The starting design is a nanobody set against a putative pterin-4-alpha-carbinolamine dehydratase from the Terrabacteria group, possibly one domain of that protein. None of these binders has been made or assayed, so every structure and every effect on binding is a prediction.

Target sequence: MALLTPEEIRARLTALPDWHLAADGIRKTYSFPDFRKAINFVNAVADIAEARQHHPEIAIRYNKVTLTSLSHDVGQVTERDLELAEQLEQIPL

Starting nanobody: QVQLQESGGGLVQPGGSLRLSCAASGSISSLVLVGWYRQPPGKQREWVATIWRNGDTNYADSVKGRFAISRDNAKNTVYLQMNDLKPEDTAVYYCNALGPLGSSWGQGTQVTVSS

Backbone model:
Amino acid sequence: MALLTPEEIRARLTALPDWHLAADGIRKTYSFPDFRKAINFVNAVADIAEARQHHPEIAIRYNKVTLTSLSHDVGQVTERDLELAEQLEQIPL
Amino acid sequence: QVQLQESGGGLVQPGGSLRLSCAASGSISSLVLVGWYRQPPGKQREWVATIWRNGDTNYADSVKGRFAISRDNAKNTVYLQMNDLKPEDTAVYYCNALGPLGSSWGQGTQVTVSS
Repeated sequence: MALLTPEEIRARLTALPDWHLAADGIRKTYSFPDFRKAINFVNAVADIAEARQHHPEIAIRYNKVTLTSLSHDVGQVTERDLELAEQLEQIPL
Repeated sequence: QVQLQESGGGLVQPGGSLRLSCAASGSISSLVLVGWYRQPPGKQREWVATIWRNGDTNYADSVKGRFAISRDNAKNTVYLQMNDLKPEDTAVYYCNALGPLGSSWGQGTQVTVSS
């Protein structure tokens, strides 16, 4: 697995709206009109993560969902995290 | 990847109705969601409606109360019933099927609302 530099990660994130590089992975917070729509989004995330065998941390605060993705086997953000984020961006908000 | 074909577009007068169909080449019951999008002339593509795997639906504010998304899993088809059509609904309408490993887009069907 090729290691990515912070600069390479940030370059990839320019194509991913509102995703940021944080100390513990790449992160985005989503806001929804209501709790049920937030939960539908989380269930879609779960379907995608399970199929890809790569799972983000998911924090749900009412109508807000924060996703954080890190490749724990390497301890760094990798291509797997970026590919997961790219797929998740296909979910309509 | 499932292949999608939209149909049911056409020319309609304001206040009229159309029903769009999105026929899939494979099972839609295992998809994450199916959505309808539209691209008005000279504008970017915009989201219209979603039906989630659990059957819940969501709509853009501009179409709430006028459009209804539904599906028939046995026919692998998703529908968009469009009522009380307005000139601003004129667009090419696309369906999008999001699976767990990627998405597919149809080729689009033209809807024109004009007197």

Residues are numbered sequentially along each chain, not by an antibody scheme. The nanobody lies across helical parts of the target and the loop at its C-terminus. In CDR1, V32 rests on target A44, while L33 joins framework W47 and CDR2's T50 around target P92. Further along CDR2, W52 covers target N40, F41, A44 and I91, R53 forms a salt bridge with target D47, N54 and D56 hydrogen-bond to target N40, and N58 leans on target K37. In CDR3, L98 lies against target Q90 and I91, P100 and L101 meet target A51, and the G99 backbone and S103 hydrogen-bond to target Q87 and Q90, respectively.

All replacements are in the nanobody. Each mutant is built on and compared with the baseline, the best design so far.

Problem: What does L101→F do in CDR3?

Solution: The modelled interface improves. Leucine reaches only target A51, whereas phenylalanine also lies against target R52, probably because a broad ring suits arginine's long side chain. Nearby, P100 and G102 gain backbone hydrogen bonds to target R52 and Q87, and V32 reaches target I48. This mutant becomes the baseline.

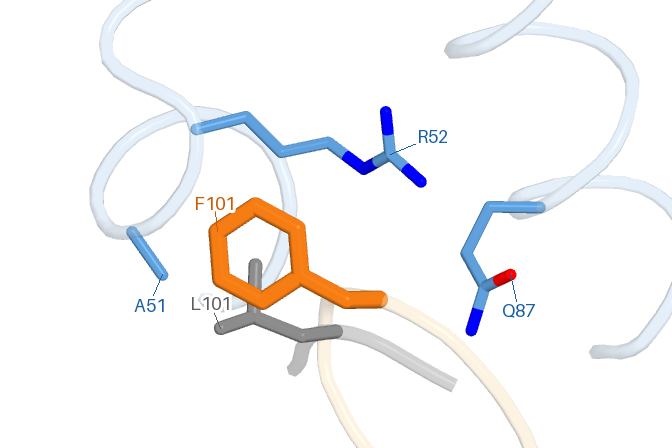
L101→F beside target A51, R52 and Q87, with the old side chain gray, the new one orange and target residues blue. In every panel, a dashed line is a polar contact in that particular model; the text follows the consensus of the predictions, so the two can differ.

Problem: How does V32→A + F101→P fare?

Solution: It is computed to be highly unfavorable, and no reliable pose emerges. In the baseline, V32 covers target A44 and I48, and F101 covers target A51 and R52. Both replacements remove nonpolar surface, and proline also constrains the backbone, so either could be responsible.

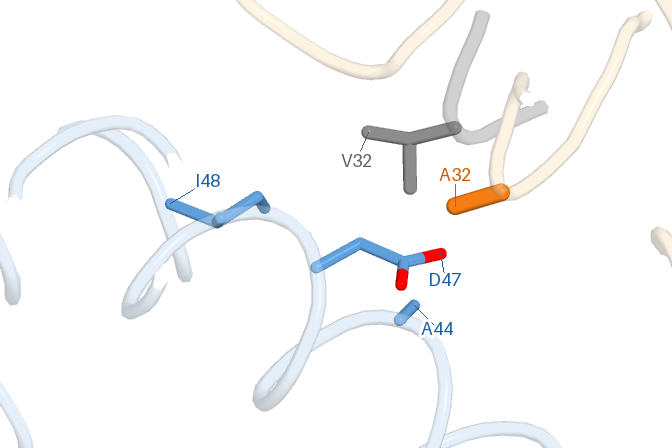
V32→A with target A44, D47 and I48.

Problem: What follows from F101→W + G102→P in CDR3?

Solution: The modelled interface deteriorates sharply, leaving the nanobody's placement uncertain. Tryptophan enlarges the ring facing target A51 and R52. Proline lacks a backbone NH and bends far less freely than glycine, which may disrupt the hydrogen bond from position 102 to target Q87. This pair alone cannot separate the effects.

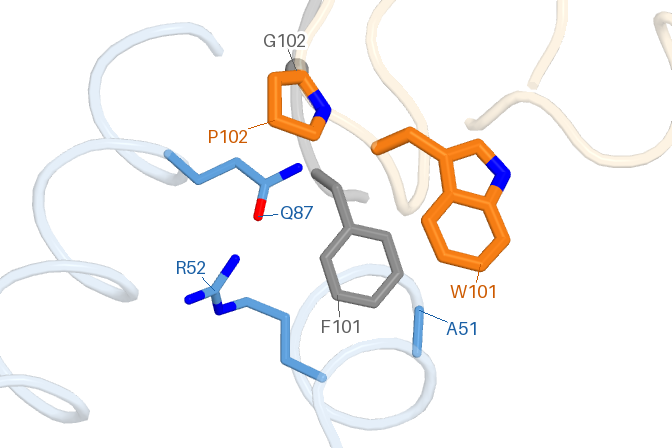
F101→W + G102→P near target A51, R52 and Q87.

Problem: What is the effect of L33→W + N58→Q?

Solution: The prediction is much less favorable, with no dependable pose. Baseline L33 fits against target I91 and P92, and N58 against target K37. Both side chains grow, and crowding by tryptophan is a plausible but unproven cause.

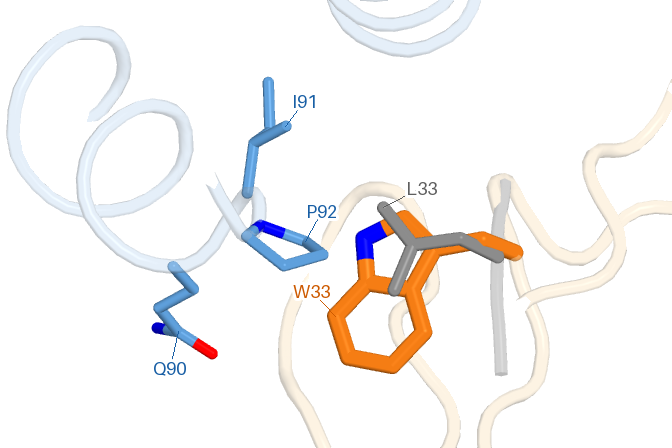
L33→W facing target Q90, I91 and P92.

Problem: What happens when CDR3 takes G99→A + G102→T?

Solution: The change is computed to be favorable, and both replacements enter the baseline. Each position keeps its backbone hydrogen bond to target Q87, so the contacts do not explain the gain. Replacing flexible glycines may help the loop hold its bound shape, though neither replacement can be credited separately.

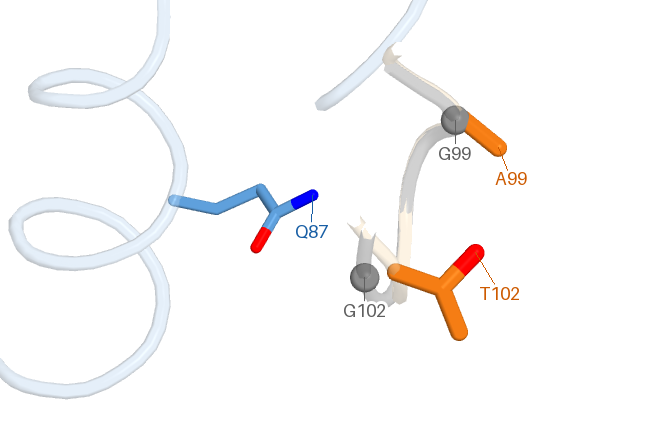
G99→A + G102→T around target Q87.

Problem: How does the design respond to N54→L + L98→S?

Solution: Predicted binding falls steeply, and the model cannot settle on a pose. By now N54 only grazes target N40, whereas L98 sits against target Q90 and I91. Trading that leucine for a small polar serine seems the likelier cause, although both changes come together.

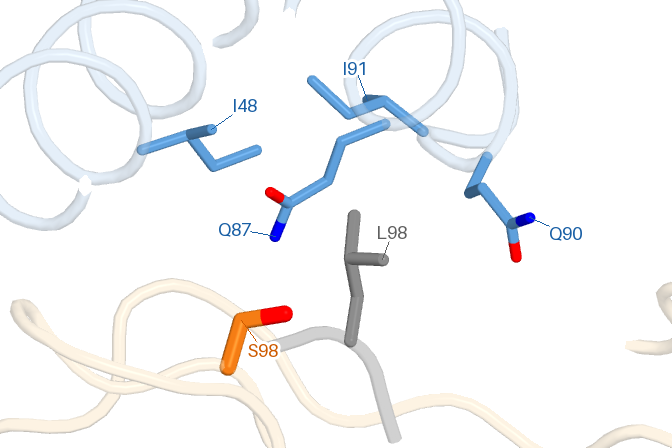
L98→S among target I48, Q87, Q90 and I91.

Problem: What does W52→F + D56→E do in CDR2?

Solution: The modelled interface improves, and the baseline takes on both replacements. Tryptophan touches target K37, N40, F41, A44 and I91, while phenylalanine keeps only N40 and A44. Glutamate preserves the salt bridge to target R36 that aspartate makes in the baseline, along with the packing on target N40. Elsewhere, V32 gains target D47 and N58 leaves target K37. A smaller ring or a longer acid may fit with less strain, but the contacts do not show which matters.

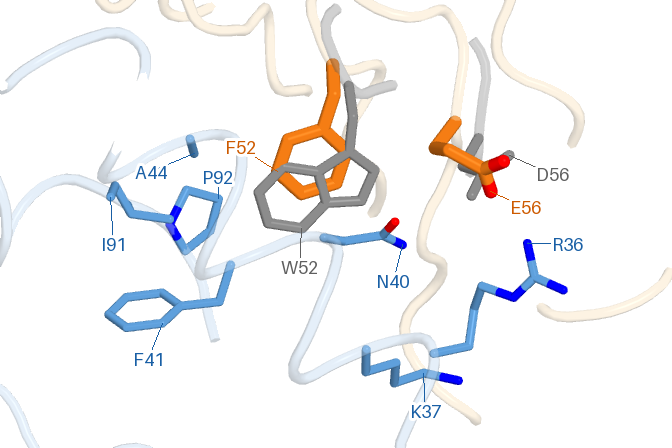
W52→F + D56→E with target R36, K37, N40, F41, A44, I91 and P92.

Problem: Where does T50→V + R53→V lead?

Solution: The modelled interface deteriorates. Valine at 50 still rests on target P92, but valine at 53 scarcely reaches target D47 and cannot replace arginine's salt bridge. N58 also loses the hydrogen bond it now makes to target N40. These polar losses appear to outweigh a new contact between W47 and target L93.

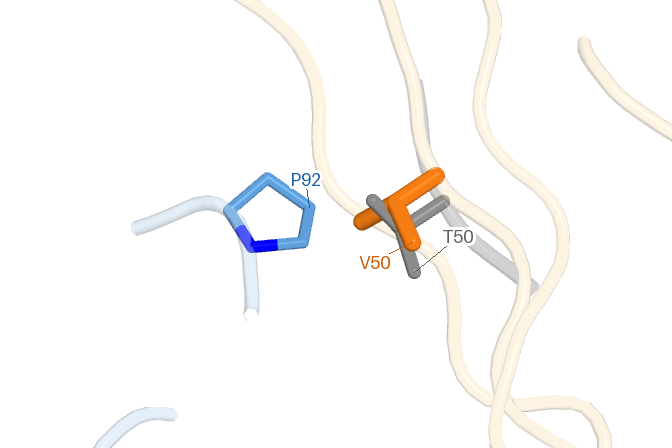
T50→V next to target P92.

Problem: How does P100→K + F101→L compare with the baseline?

Solution: It is computed to be strongly unfavorable. Lysine keeps target A51 and adds packing on target D47 without forming a salt bridge, and its backbone bonds to target Q87 instead of R52. Leucine still touches target A51 and R52. However, V32, N58 and T102 lose their links to target I48, N40 and Q87, respectively, suggesting that the nanobody sits differently without the proline and the aromatic ring.

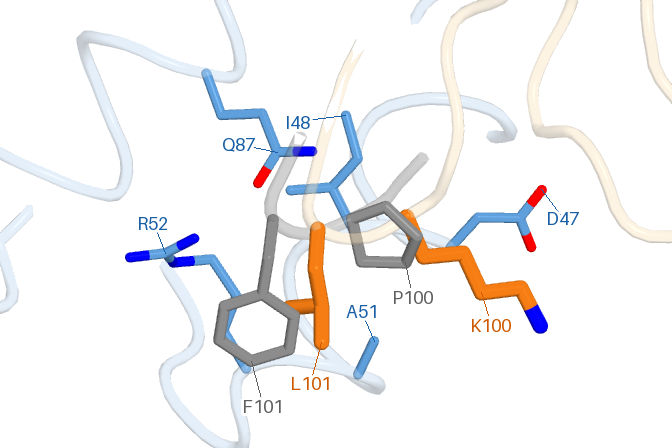
P100→K + F101→L with target D47, I48, A51, R52 and Q87.

Problem: What comes of T50→S + R53→I?

Solution: A large deterioration appears in the modelled interface. Serine, lacking threonine's methyl group, hardly touches target P92, and isoleucine gives up the salt bridge to target D47. The bond from N58 to target N40 also disappears. Both mutants lacking R53 fare poorly, which suggests the charge pair matters, though both also change position 50.

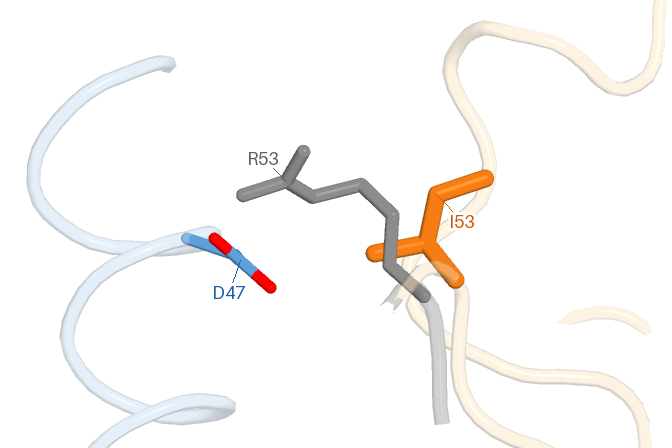
R53→I opposite target D47.

Problem: What does T50→R do alone?

Solution: The computed effect is very unfavorable. Arginine keeps the packing on target P92 and adds a hydrogen bond to its backbone, while E56 gains one to target N40. Yet L33 loses target I91, and N58 its bond to target N40. A long, charged side chain seems to unsettle its neighbors here, at a cost the new bonds do not repay.

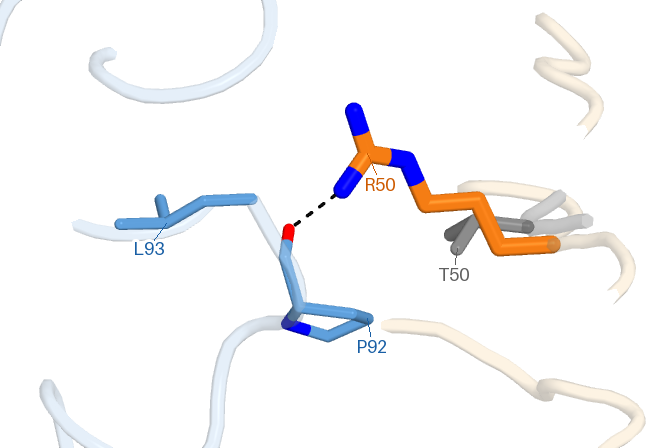
T50→R beside target P92 and L93.

Problem: What is the result of L98→N?

Solution: The modelled interface deteriorates drastically, and no trustworthy pose remains. Asparagine is close to leucine in size but puts a polar amide against target Q90 and I91. Since nothing else changes, the result points to a need for nonpolar packing at 98.

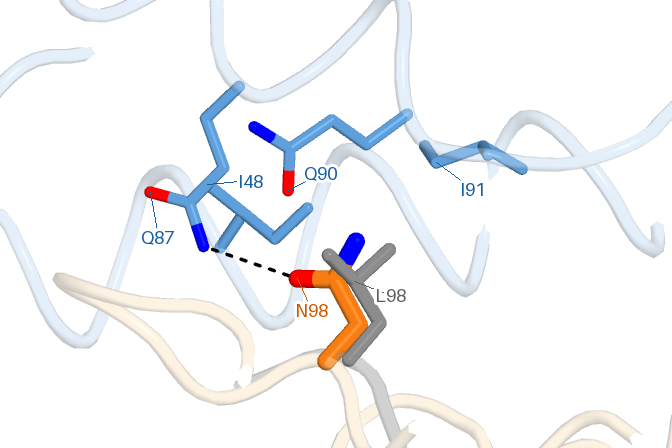
L98→N with target I48, Q87, Q90 and I91.

Problem: How does T50→D + L98→V turn out?

Solution: This pair is predicted to bind far less well. Aspartate still touches target P92 but brings a charge to a nonpolar ring, and the shorter valine keeps target Q90 while losing I91. Hydrogen bonds shift too, N58 from target N40 to K37 and S103 from target Q90 to Q87. Either replacement could drive the rearrangement.

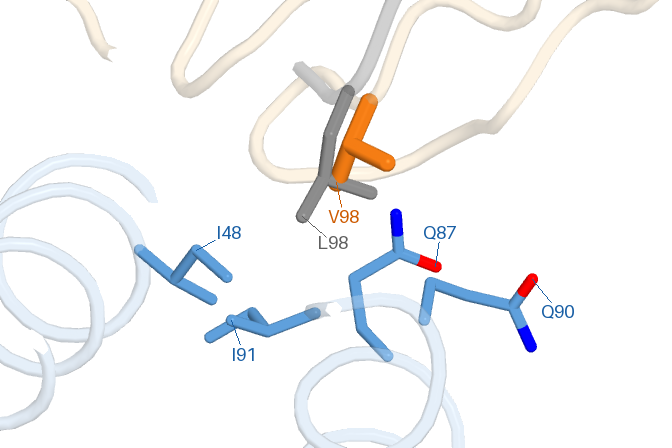
L98→V near target I48, Q87, Q90 and I91.

Problem: What happens with L98→Y + F101→S?

Solution: It is computed to be markedly unfavorable, with no well-defined placement. Tyrosine may be too bulky for leucine's spot against target Q90 and I91, while serine offers little to cover target A51 and R52. The blame cannot be divided between them.

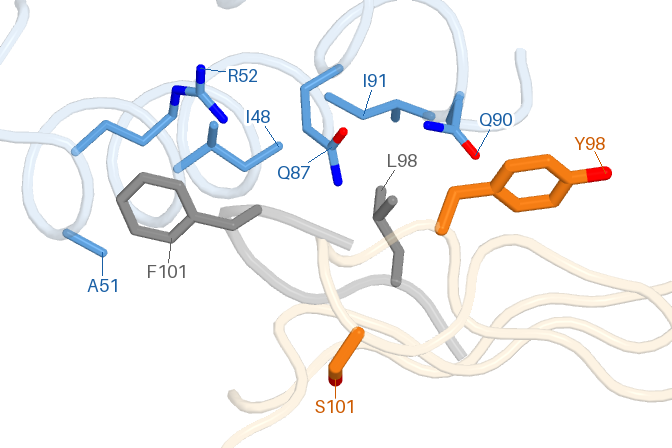
L98→Y + F101→S laid onto the baseline's pose, with target I48, A51, R52, Q87, Q90 and I91.

Problem: What does F101→L do by itself in the current baseline?

Solution: The modelled interface deteriorates greatly. Leucine keeps target R52 but loses A51, and new contacts from N58 to target K37 and from the P100 backbone to target Q87 do not compensate. This agrees with the first mutant, where phenylalanine is also favored over leucine.

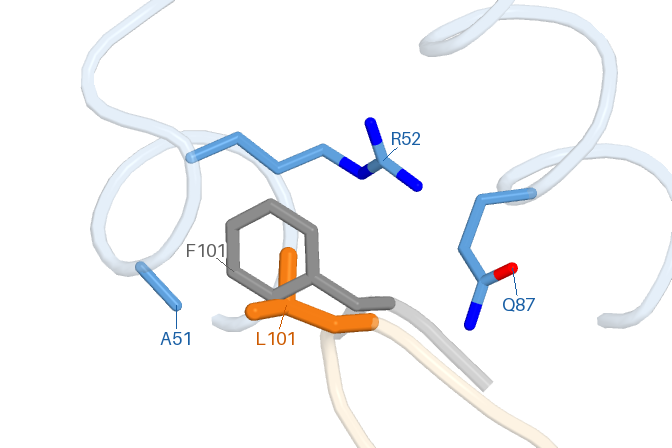
F101→L facing target A51, R52 and Q87.

Problem: What follows from L33→Y + T102→K?

Solution: The prediction turns sharply unfavorable, and the pose becomes unreliable. Baseline L33 lies on target I91 and P92, and the T102 backbone bonds to target Q87. As in the L33→W mutant, a large ring may crowd the target's terminal loop, but the new lysine could also contribute.

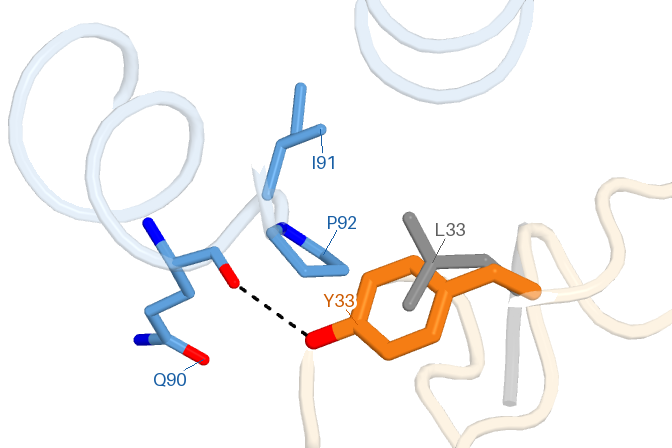
L33→Y with target Q90, I91 and P92.

Problem: How does F101→W fare alone?

Solution: The modelled interface is about as good as before, and the baseline keeps phenylalanine. Like leucine in the F101→L mutant, tryptophan touches target R52 but not A51, yet it fares much better. A broad aromatic face against the arginine therefore seems more important than reaching the alanine. This also casts suspicion on proline in F101→W + G102→P, although that mutant has an earlier baseline.

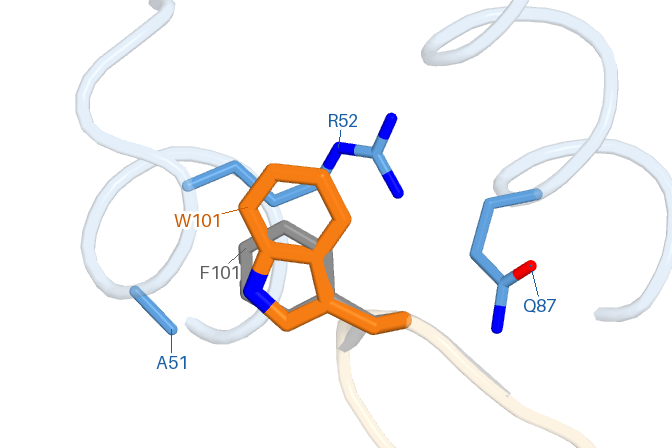
F101→W beside target A51, R52 and Q87.

Problem: What is the effect of N54→D + F101→A?

Solution: It is computed to be deeply unfavorable. Position 54 only brushes target N43 with either side chain. Alanine loses both target A51 and R52, merely skimming target Q87, and the backbone bond to Q87 from T102 gives way to one from P100. The missing ring is the likelier cause, given the other replacements at 101.

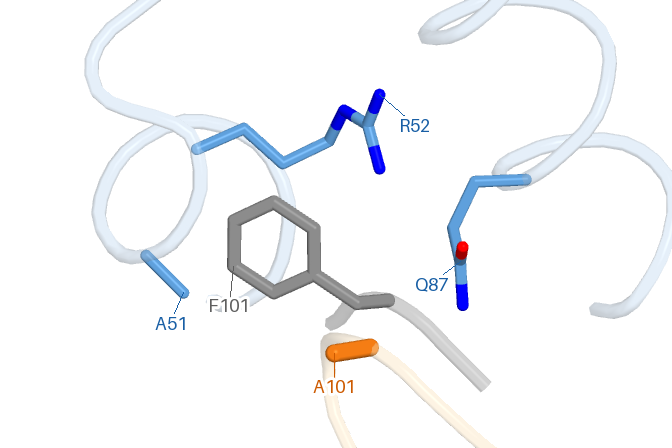
F101→A near target A51, R52 and Q87.

Problem: What does T50→Y + S103→T do?

Solution: The modelled interface deteriorates. Tyrosine still packs on target P92, and W47 gains both packing and a backbone hydrogen bond with target L93. Threonine at 103, however, makes only faint contact with target Q87 and Q90, losing serine's hydrogen bond to Q90. That loss may explain the decline, but the tyrosine's share is unknown.

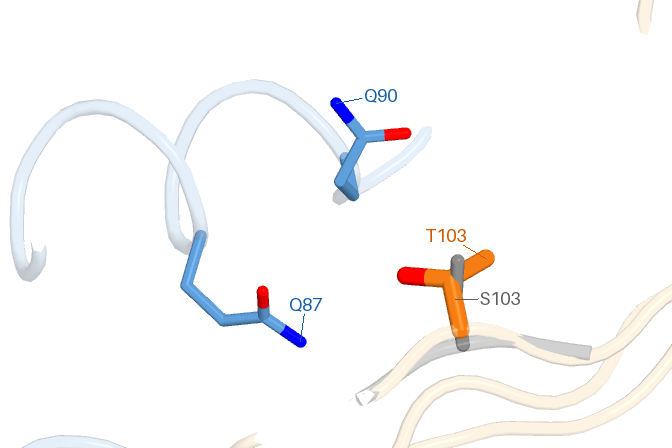
S103→T with target Q87 and Q90.

The best design overall carries W52→F + D56→E + G99→A + L101→F + G102→T. Its interface is modelled with confidence and is predicted to be far better than the starting one.

Final nanobody: QVQLQESGGGLVQPGGSLRLSCAASGSISSLVLVGWYRQPPGKQREWVATIFRNGETNYADSVKGRFAISRDNAKNTVYLQMNDLKPEDTAVYYCNALAPFTSSWGQGTQVTVSS

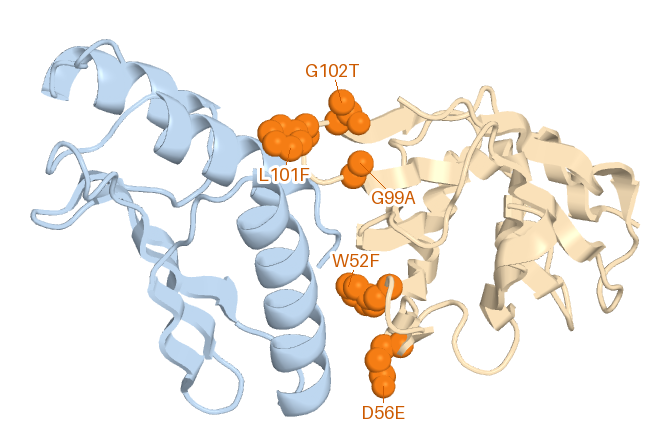
The whole final complex, with the target pale blue, the nanobody pale orange and side chains that differ from the start as orange spheres.

For this target, the predictions favor a well-fitted nonpolar center with polar contacts around it. The clearest preferences are for binder leucine at 98 against target Q90 and I91, and an aromatic ring at 101 against target R52, with phenylalanine and tryptophan about equal. Binder V32 covers target A44, D47 and I48, L33 covers target I91 and P92, and W47 and the compact, neutral T50 rest on target P92. Binder F52 on target N40 and A44 is favored together with E56, which pairs with target R36. Binder R53 supplies the positive charge for target D47, and N58 and S103 hydrogen-bond to target N40 and Q90. In CDR3, alanine at 99, proline at 100 and threonine at 102 support backbone bonds to target Q87 and R52. Framework K64 remains near the like charge of target K37, a possible liability that no mutant examines.

The predictions argue most directly against a polar residue at 98, a nonaromatic one at 101 and arginine at 50. Less firmly, because the evidence comes from paired replacements, they discourage large rings at 33, shrinking V32, proline at 102, and giving up R53, P100 or S103. Added contacts alone are no assurance of a better modelled interface, especially when they displace those already in place.